# Edits to a minibinder against a bacterial plasmid stabilization system protein

The target is a bacterial plasmid stabilization system protein, or possibly one domain of it.

Target sequence: MWQVEYTKRFLKELAALPAEIKSRIEPIVFQFLESDNPFALGYLEKMKGYADKYKIRVGDYRIGLTVDAPTKTLICQRVAHRRDIYRIFP

Starting binder, 91 residues: GRQARRLWRRFQRALRRLQRRFRRAVRRGGRGGREERREVKRLALRLFRFVLRDPAFKRFPRVQERAADAAVDFLAEIRAAAANDDDDDDQ

The two are predicted to dock like this:
Amino acid sequence: MWQVEYTKRFLKELAALPAEIKSRIEPIVFQFLESDNPFALGYLEKMKGYADKYKIRVGDYRIGLTVDAPTKTLICQRVAHRRDIYRIFP
Amino acid sequence: GRQARRLWRRFQRALRRLQRRFRRAVRRGGRGGREERREVKRLALRLFRFVLRDPAFKRFPRVQERAADAAVDFLAEIRAAAANDDDDDDQ
Repeated sequence: MWQVEYTKRFLKELAALPAEIKSRIEPIVFQFLESDNPFALGYLEKMKGYADKYKIRVGDYRIGLTVDAPTKTLICQRVAHRRDIYRIFP
Repeated sequence: GRQARRLWRRFQRALRRLQRRFRRAVRRGGRGGREERREVKRLALRLFRFVLRDPAFKRFPRVQERAADAAVDFLAEIRAAAANDDDDDDQ
């Protein structure tokens, strides 16, 4: 079973999102990703050039994650609009 | 206002209950303590989400922001404690 962690920055960014996007992101990051294989769910896209960085697309928003494979942990690092996310993540 | 202060105090009571429960779990230690800390994490996440969605909090945005920040700080504390658990495998 994979674990999911959340940085302070991620949680503050999530809290500031529009209600509709927030309601779509919440089940993914607080429920669905805690699974035996989150990579098979279809949400996680590996970022090219990085061994351990992934993203999730929800509408015009992106969630940036780090994978800590030894501990089977996904770390939700950032969430922002697609026009902003690659300036701040990774 | 008076209504905003009452909302804040109610949130504080809920958060303090989770914090006390967390401190007991830390003192308990072992597998039972780790399991209890995971449960407190789930409850803290639920409190955070409740603050974000609740109509009373939405009416008082500054109280909502303050409450969300406090929940976030507590979740960070829980995360820091979990980092200490990971590497006590003996051979």

Structures and effects alike are computed by predicting and comparing interfaces, not measured.

## Mutant 1: F48K

In the starting design, the first baseline, F48 on binder helix 2 rests against target L11. With F48K, the binder is far less likely to bind, by the model. No reliable pose emerges, probably because a charged side chain replaces an aromatic ring on a nonpolar patch.

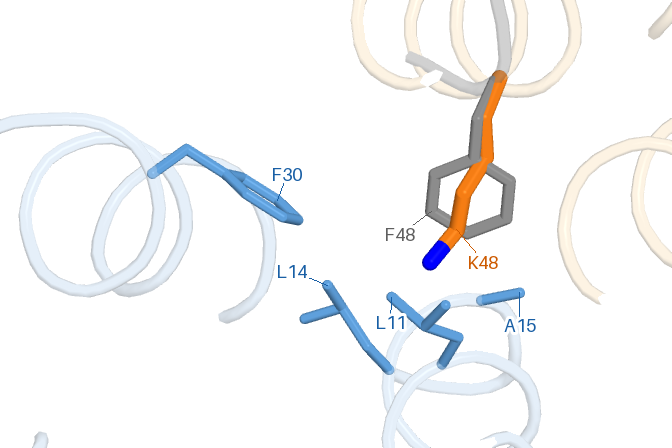
F48K, overlaid on the baseline pose, near target L11, L14, A15 and F30, with the old side chain gray, the new one orange and target residues blue. Each close-up shows one of several predicted models, with close polar atoms joined by dashes; the text counts only contacts that most of the models share.

## Mutant 2: R49K/D69P

Binder R49, on helix 2, lies against target E26 and F30 and forms a salt bridge with E26; D69, on helix 4, pairs with target K12. The mutant underperforms badly in silico. Its placement is uncertain. Lysine keeps the charge but lacks arginine's flat guanidinium group, while proline removes a charge and may distort the helix.

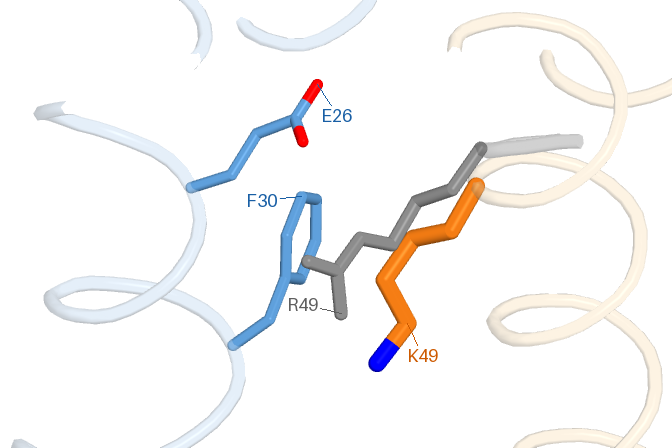
R49K beside target E26 and F30.

## Mutant 3: D69Q/R79L

Both edits replace salt-bridging residues on helix 4: D69 pairs with target K12, and R79 with target E5, which it also lies against. Predicted affinity is much lower. The model finds no dependable pose, plausibly because two charge pairs disappear together.

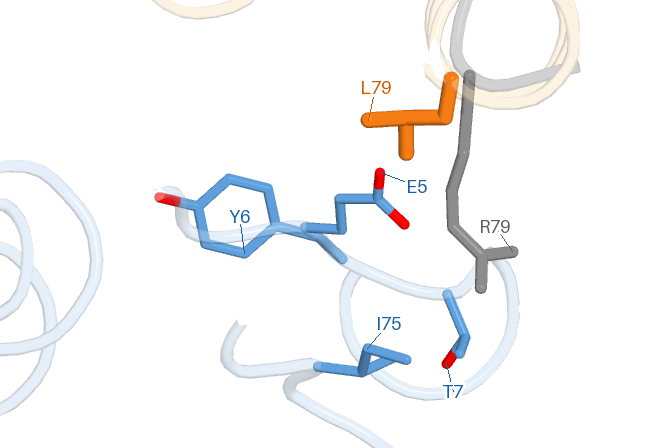
R79L, overlaid on the baseline pose, near target E5, Y6 and T7.

## Mutant 4: K41E/R53Y

On helix 2, K41 hydrogen-bonds to the backbone of target V4, in a strand, and R53 pairs with target E26. The edits are expected to hurt severely. The binder has no clear position on the target. Glutamate cannot donate lysine's hydrogen bond and tyrosine cannot form the salt bridge, so either may be responsible.

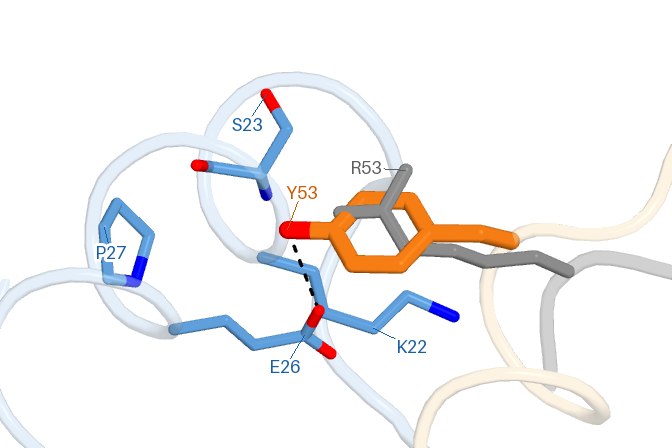
R53Y near target K22, E26 and P27.

## Mutant 5: R42K/A76E

R42, on helix 2, has no consistent target contact, while A76, on helix 4, touches target K8. This mutant outperforms the baseline in silico and replaces it. K42 still makes no lasting contact, and E76 only grazes target Y6, T7 and K8. An acid near K8 may be electrostatically favorable, but the contacts do not establish which edit matters.

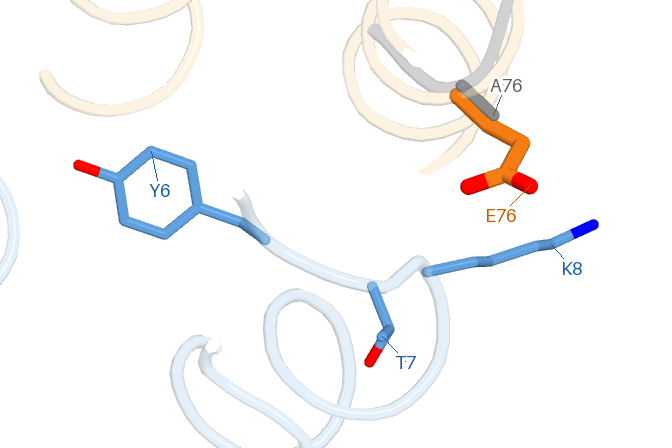
A76E near target Y6, T7 and K8.

## Mutant 6: L45I/F48Y

In the current baseline, binder L45 covers target Y6 and F30, and F48 touches target L11 and F30. Predicted affinity is higher, and both edits are carried forward. I45 keeps the same partners. Y48 retains its own, adds target L14 and hydrogen-bonds to the backbone of L11. Tyrosine plausibly suits this site by keeping the ring while anchoring its hydroxyl, although I45 may also contribute.

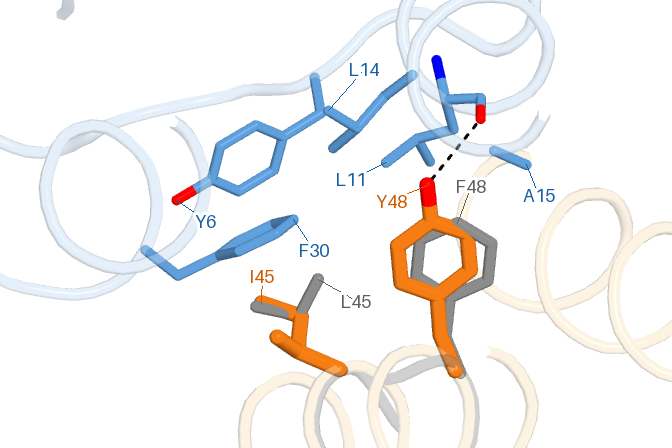
L45I/F48Y among target Y6, L11, L14, A15 and F30.

## Mutant 7: R49N/L75K

Binder R49 contacts target F30 and pairs with E26, while L75, on helix 4, leans on target L11. By the model, binding becomes far less likely. No trustworthy pose remains. Asparagine is short and neutral, and lysine brings charge to a hydrophobic contact, so both are plausible liabilities.

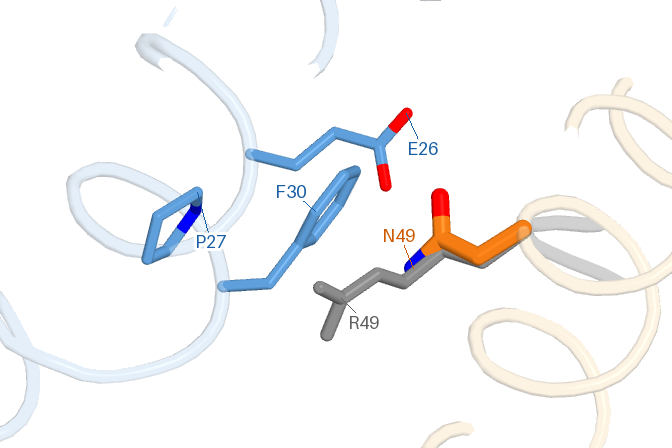
R49N, overlaid on the baseline pose, near target E26, P27 and F30.

## Mutant 8: L75E

This single edit replaces the binder leucine that meets target L11. It is expected to hurt greatly. E75 makes only glancing contact with L11, and binder R79 no longer rests against target E5. The likely cost is placing a carboxylate, which prefers water, against a nonpolar surface.

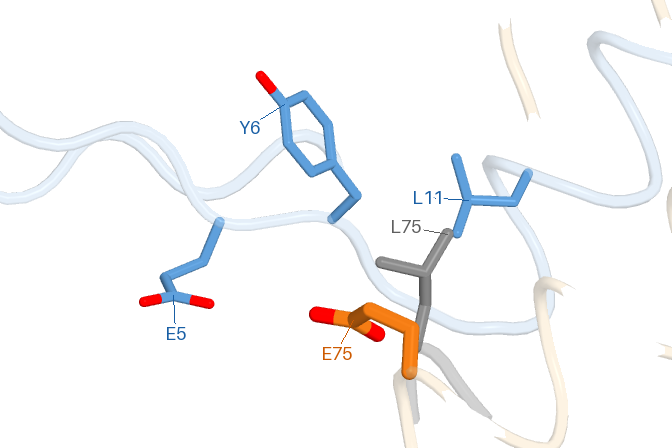
L75E near target E5, Y6 and L11.

## Mutant 9: D73H/E76R

Two acids on helix 4 face target K8: D73 forms a salt bridge with it and E76 lies against it. The mutant falls far below the baseline in silico. The model cannot place it with confidence. Removing both negative charges and adding a positive one probably turns attraction to K8 into repulsion.

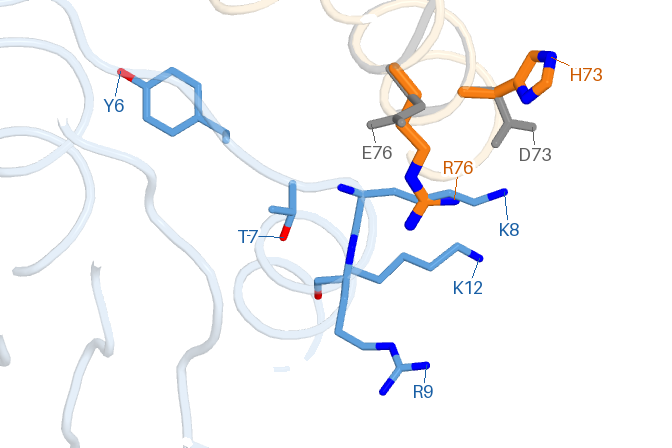
D73H/E76R, overlaid on the baseline pose, near target T7, K8, R9 and K12.

## Mutant 10: L52Y

L52, on binder helix 2, sits against target A15. With tyrosine there, predicted affinity is sharply lower. Y52 still contacts A15, and binder K41 even gains a salt bridge with target E34, so the contacts do not explain the drop. The larger ring may simply fit less well.

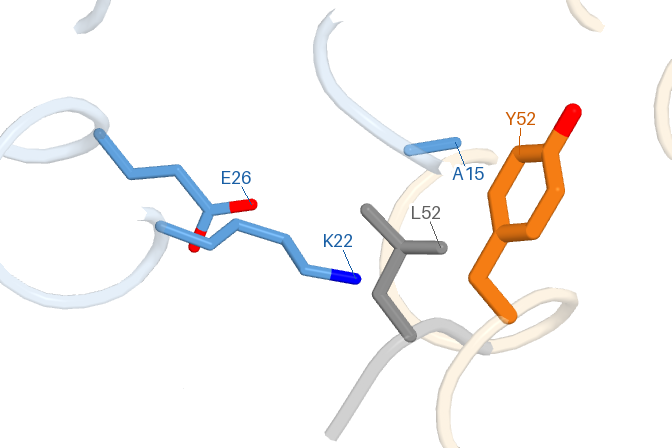
L52Y near target A15, K22 and E26.

## Mutant 11: Y48M/R79Y

Binder Y48 touches target L11, L14 and F30 and bonds to the L11 backbone; R79 now lies along target E5 and T7. This mutant is much less likely to bind, according to the model. Its pose is unresolved. Methionine lacks both ring and hydroxyl, and Y79 offers no positive charge to E5, but the two effects cannot be separated.

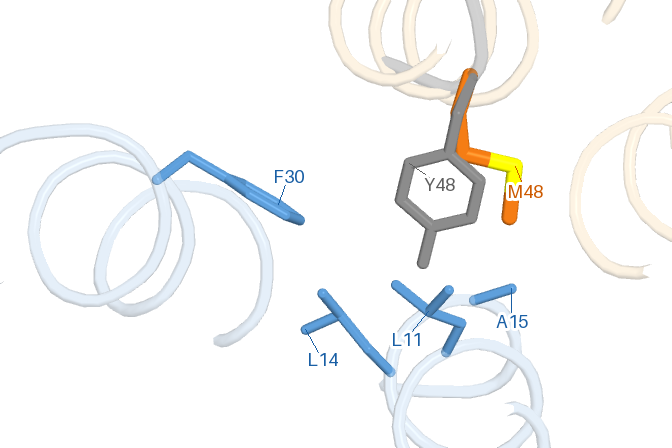
Y48M, overlaid on the baseline pose, near target L11, L14, A15 and F30.

## Mutant 12: Y48P

Here Y48 alone is replaced, the residue spanning target L11, L14 and F30. In silico, the mutant underperforms by a wide margin. No convincing complex forms. Proline can supply neither the aromatic surface nor the hydrogen bond, and probably disrupts helix 2 as well.

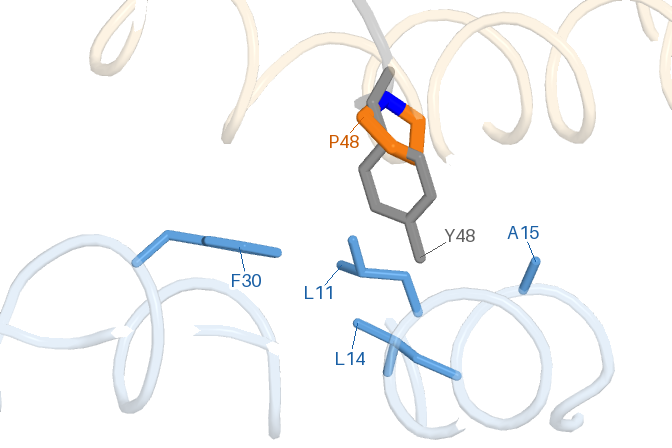
Y48P, overlaid on the baseline pose, near target L11, L14, A15 and F30.

## Mutant 13: A68V

A68, on helix 4, makes no persistent contact with the target. The edit is expected to help, and the mutant becomes the baseline. V68 just reaches target A15, and binder K41 gains contact with target Y6. A little extra nonpolar bulk may fill space at the interface edge or adjust how the helices sit, though the direct contact is faint.

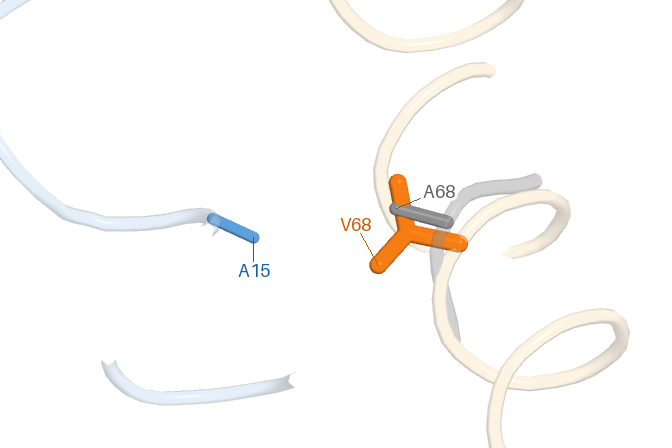
A68V beside target A15.

## Mutant 14: R49H/V72Q

Binder R49 engages target E26 and F30, and V72, on helix 4, nestles against target K8 and L11. Predicted affinity is far lower. The binder's orientation cannot be assigned reliably. Shorter, mostly neutral histidine is probably a poor partner for E26, and glutamine brings a longer, polar side chain to L11.

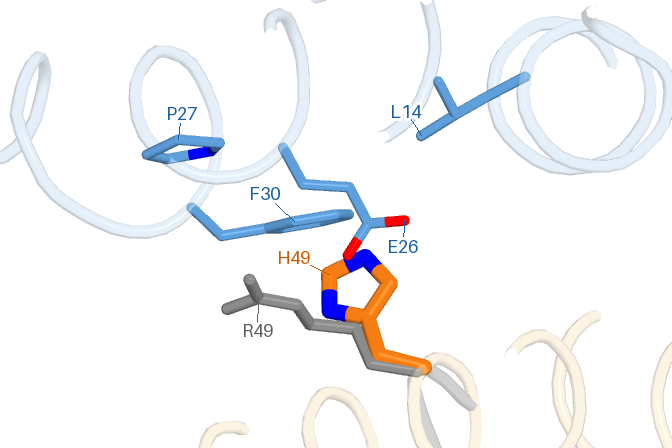
R49H, overlaid on the baseline pose, near target L14, E26, P27 and F30.

## Mutant 15: L15Y/R79L

Binder L15, on helix 1, has no regular target contact, whereas R79 touches target E5 and T7. The pair is expected to hurt substantially. Y15 gains no stable contact, and L79 keeps only E5. Binder E76 settles against target K8, but K41 loses target Y6. Losing the positive charge beside E5 is a plausible cause, though Y15 could disturb the binder's own fold.

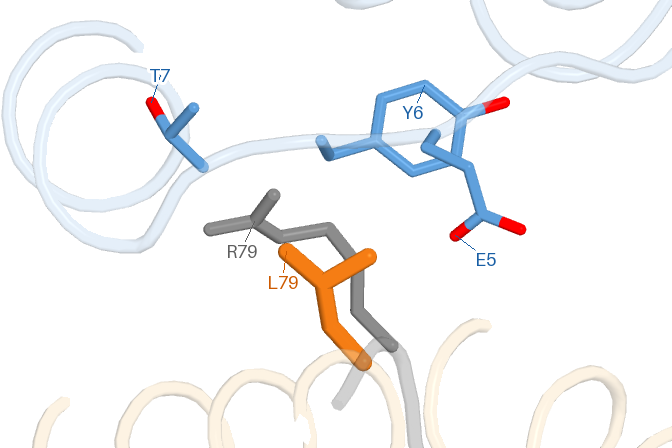
R79L near target E5, Y6 and T7.

## Mutant 16: L75E/R79M

On helix 4, L75 contacts target L11, and R79 contacts target E5 and T7. The model rates this mutant far less likely to bind. E75 still touches L11, while M79 retains only T7. Binder E76 gains a salt bridge with target K8, and R49 packs less against target E26. As in mutant 8, an acid beside L11 may be enough to account for the result.

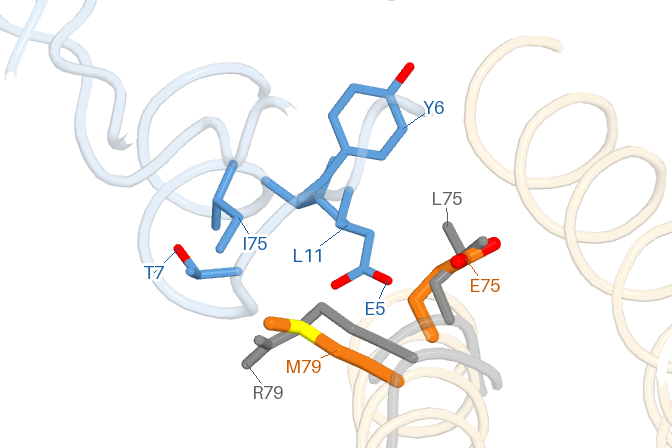
L75E/R79M near target E5, Y6, T7 and L11.

## Mutant 17: K41Y/V72A

Binder K41 bonds to the backbone of target V4 and touches Y6; V72 meets target K8 and L11. Predicted affinity is essentially unchanged, and the baseline stays. Y41 lies against target E5 and Y6 and bonds to the Y6 backbone instead, while A72 keeps both partners. Binder V68 closes on target A15, D69 pairs with target K8, and D73 lies against K8. Meanwhile, R49 loses packing against target E26 and R79 loses target T7. These gains and losses may roughly cancel.

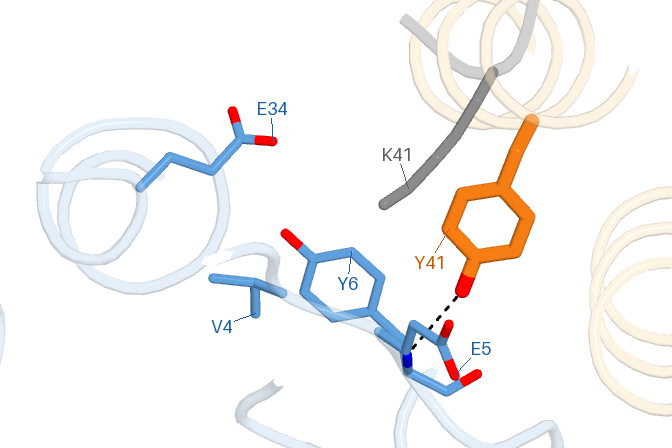
K41Y near target V4, E5, Y6 and E34.

## Final design

The best design is mutant 13, which carries R42K/L45I/F48Y/A68V/A76E. It far outperforms the starting binder in silico, and its interface is predicted with confidence.

Final sequence: GRQARRLWRRFQRALRRLQRRFRRAVRRGGRGGREERREVKKLAIRLYRFVLRDPAFKRFPRVQERAVDAAVDFLEEIRAAAANDDDDDDQ

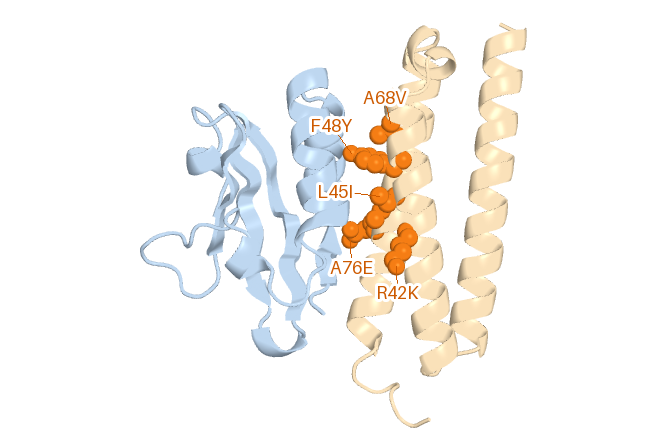
The final complex, with the target pale blue, the binder pale orange and side chains that differ from the start as orange spheres.

## What the predictions favor

The predictions favor binder helices 2 and 4 covering the nonpolar patch formed by target Y6, L11, L14, A15 and F30. An aromatic residue belongs at binder position 48, with tyrosine adding a backbone hydrogen bond. Aliphatic residues surround it: isoleucine or leucine at 45, leucine at 52 and 75, valine at 68, and a small side chain at 72.

Around this patch, the models favor complementary charge: binder R49 for target E26, R79 near target E5, and acids at 69, 73 and 76 toward target K8 and K12. Position 41 appears to suit a hydrogen-bond donor for the target strand. Most of these preferences rest on paired edits and are less certain.

Single edits argue most clearly against lysine or proline at 48, glutamate at 75 and tyrosine at 52. Replacing R49 or R79 also looks best avoided, since every such mutant has much lower predicted affinity, although each carries a second edit.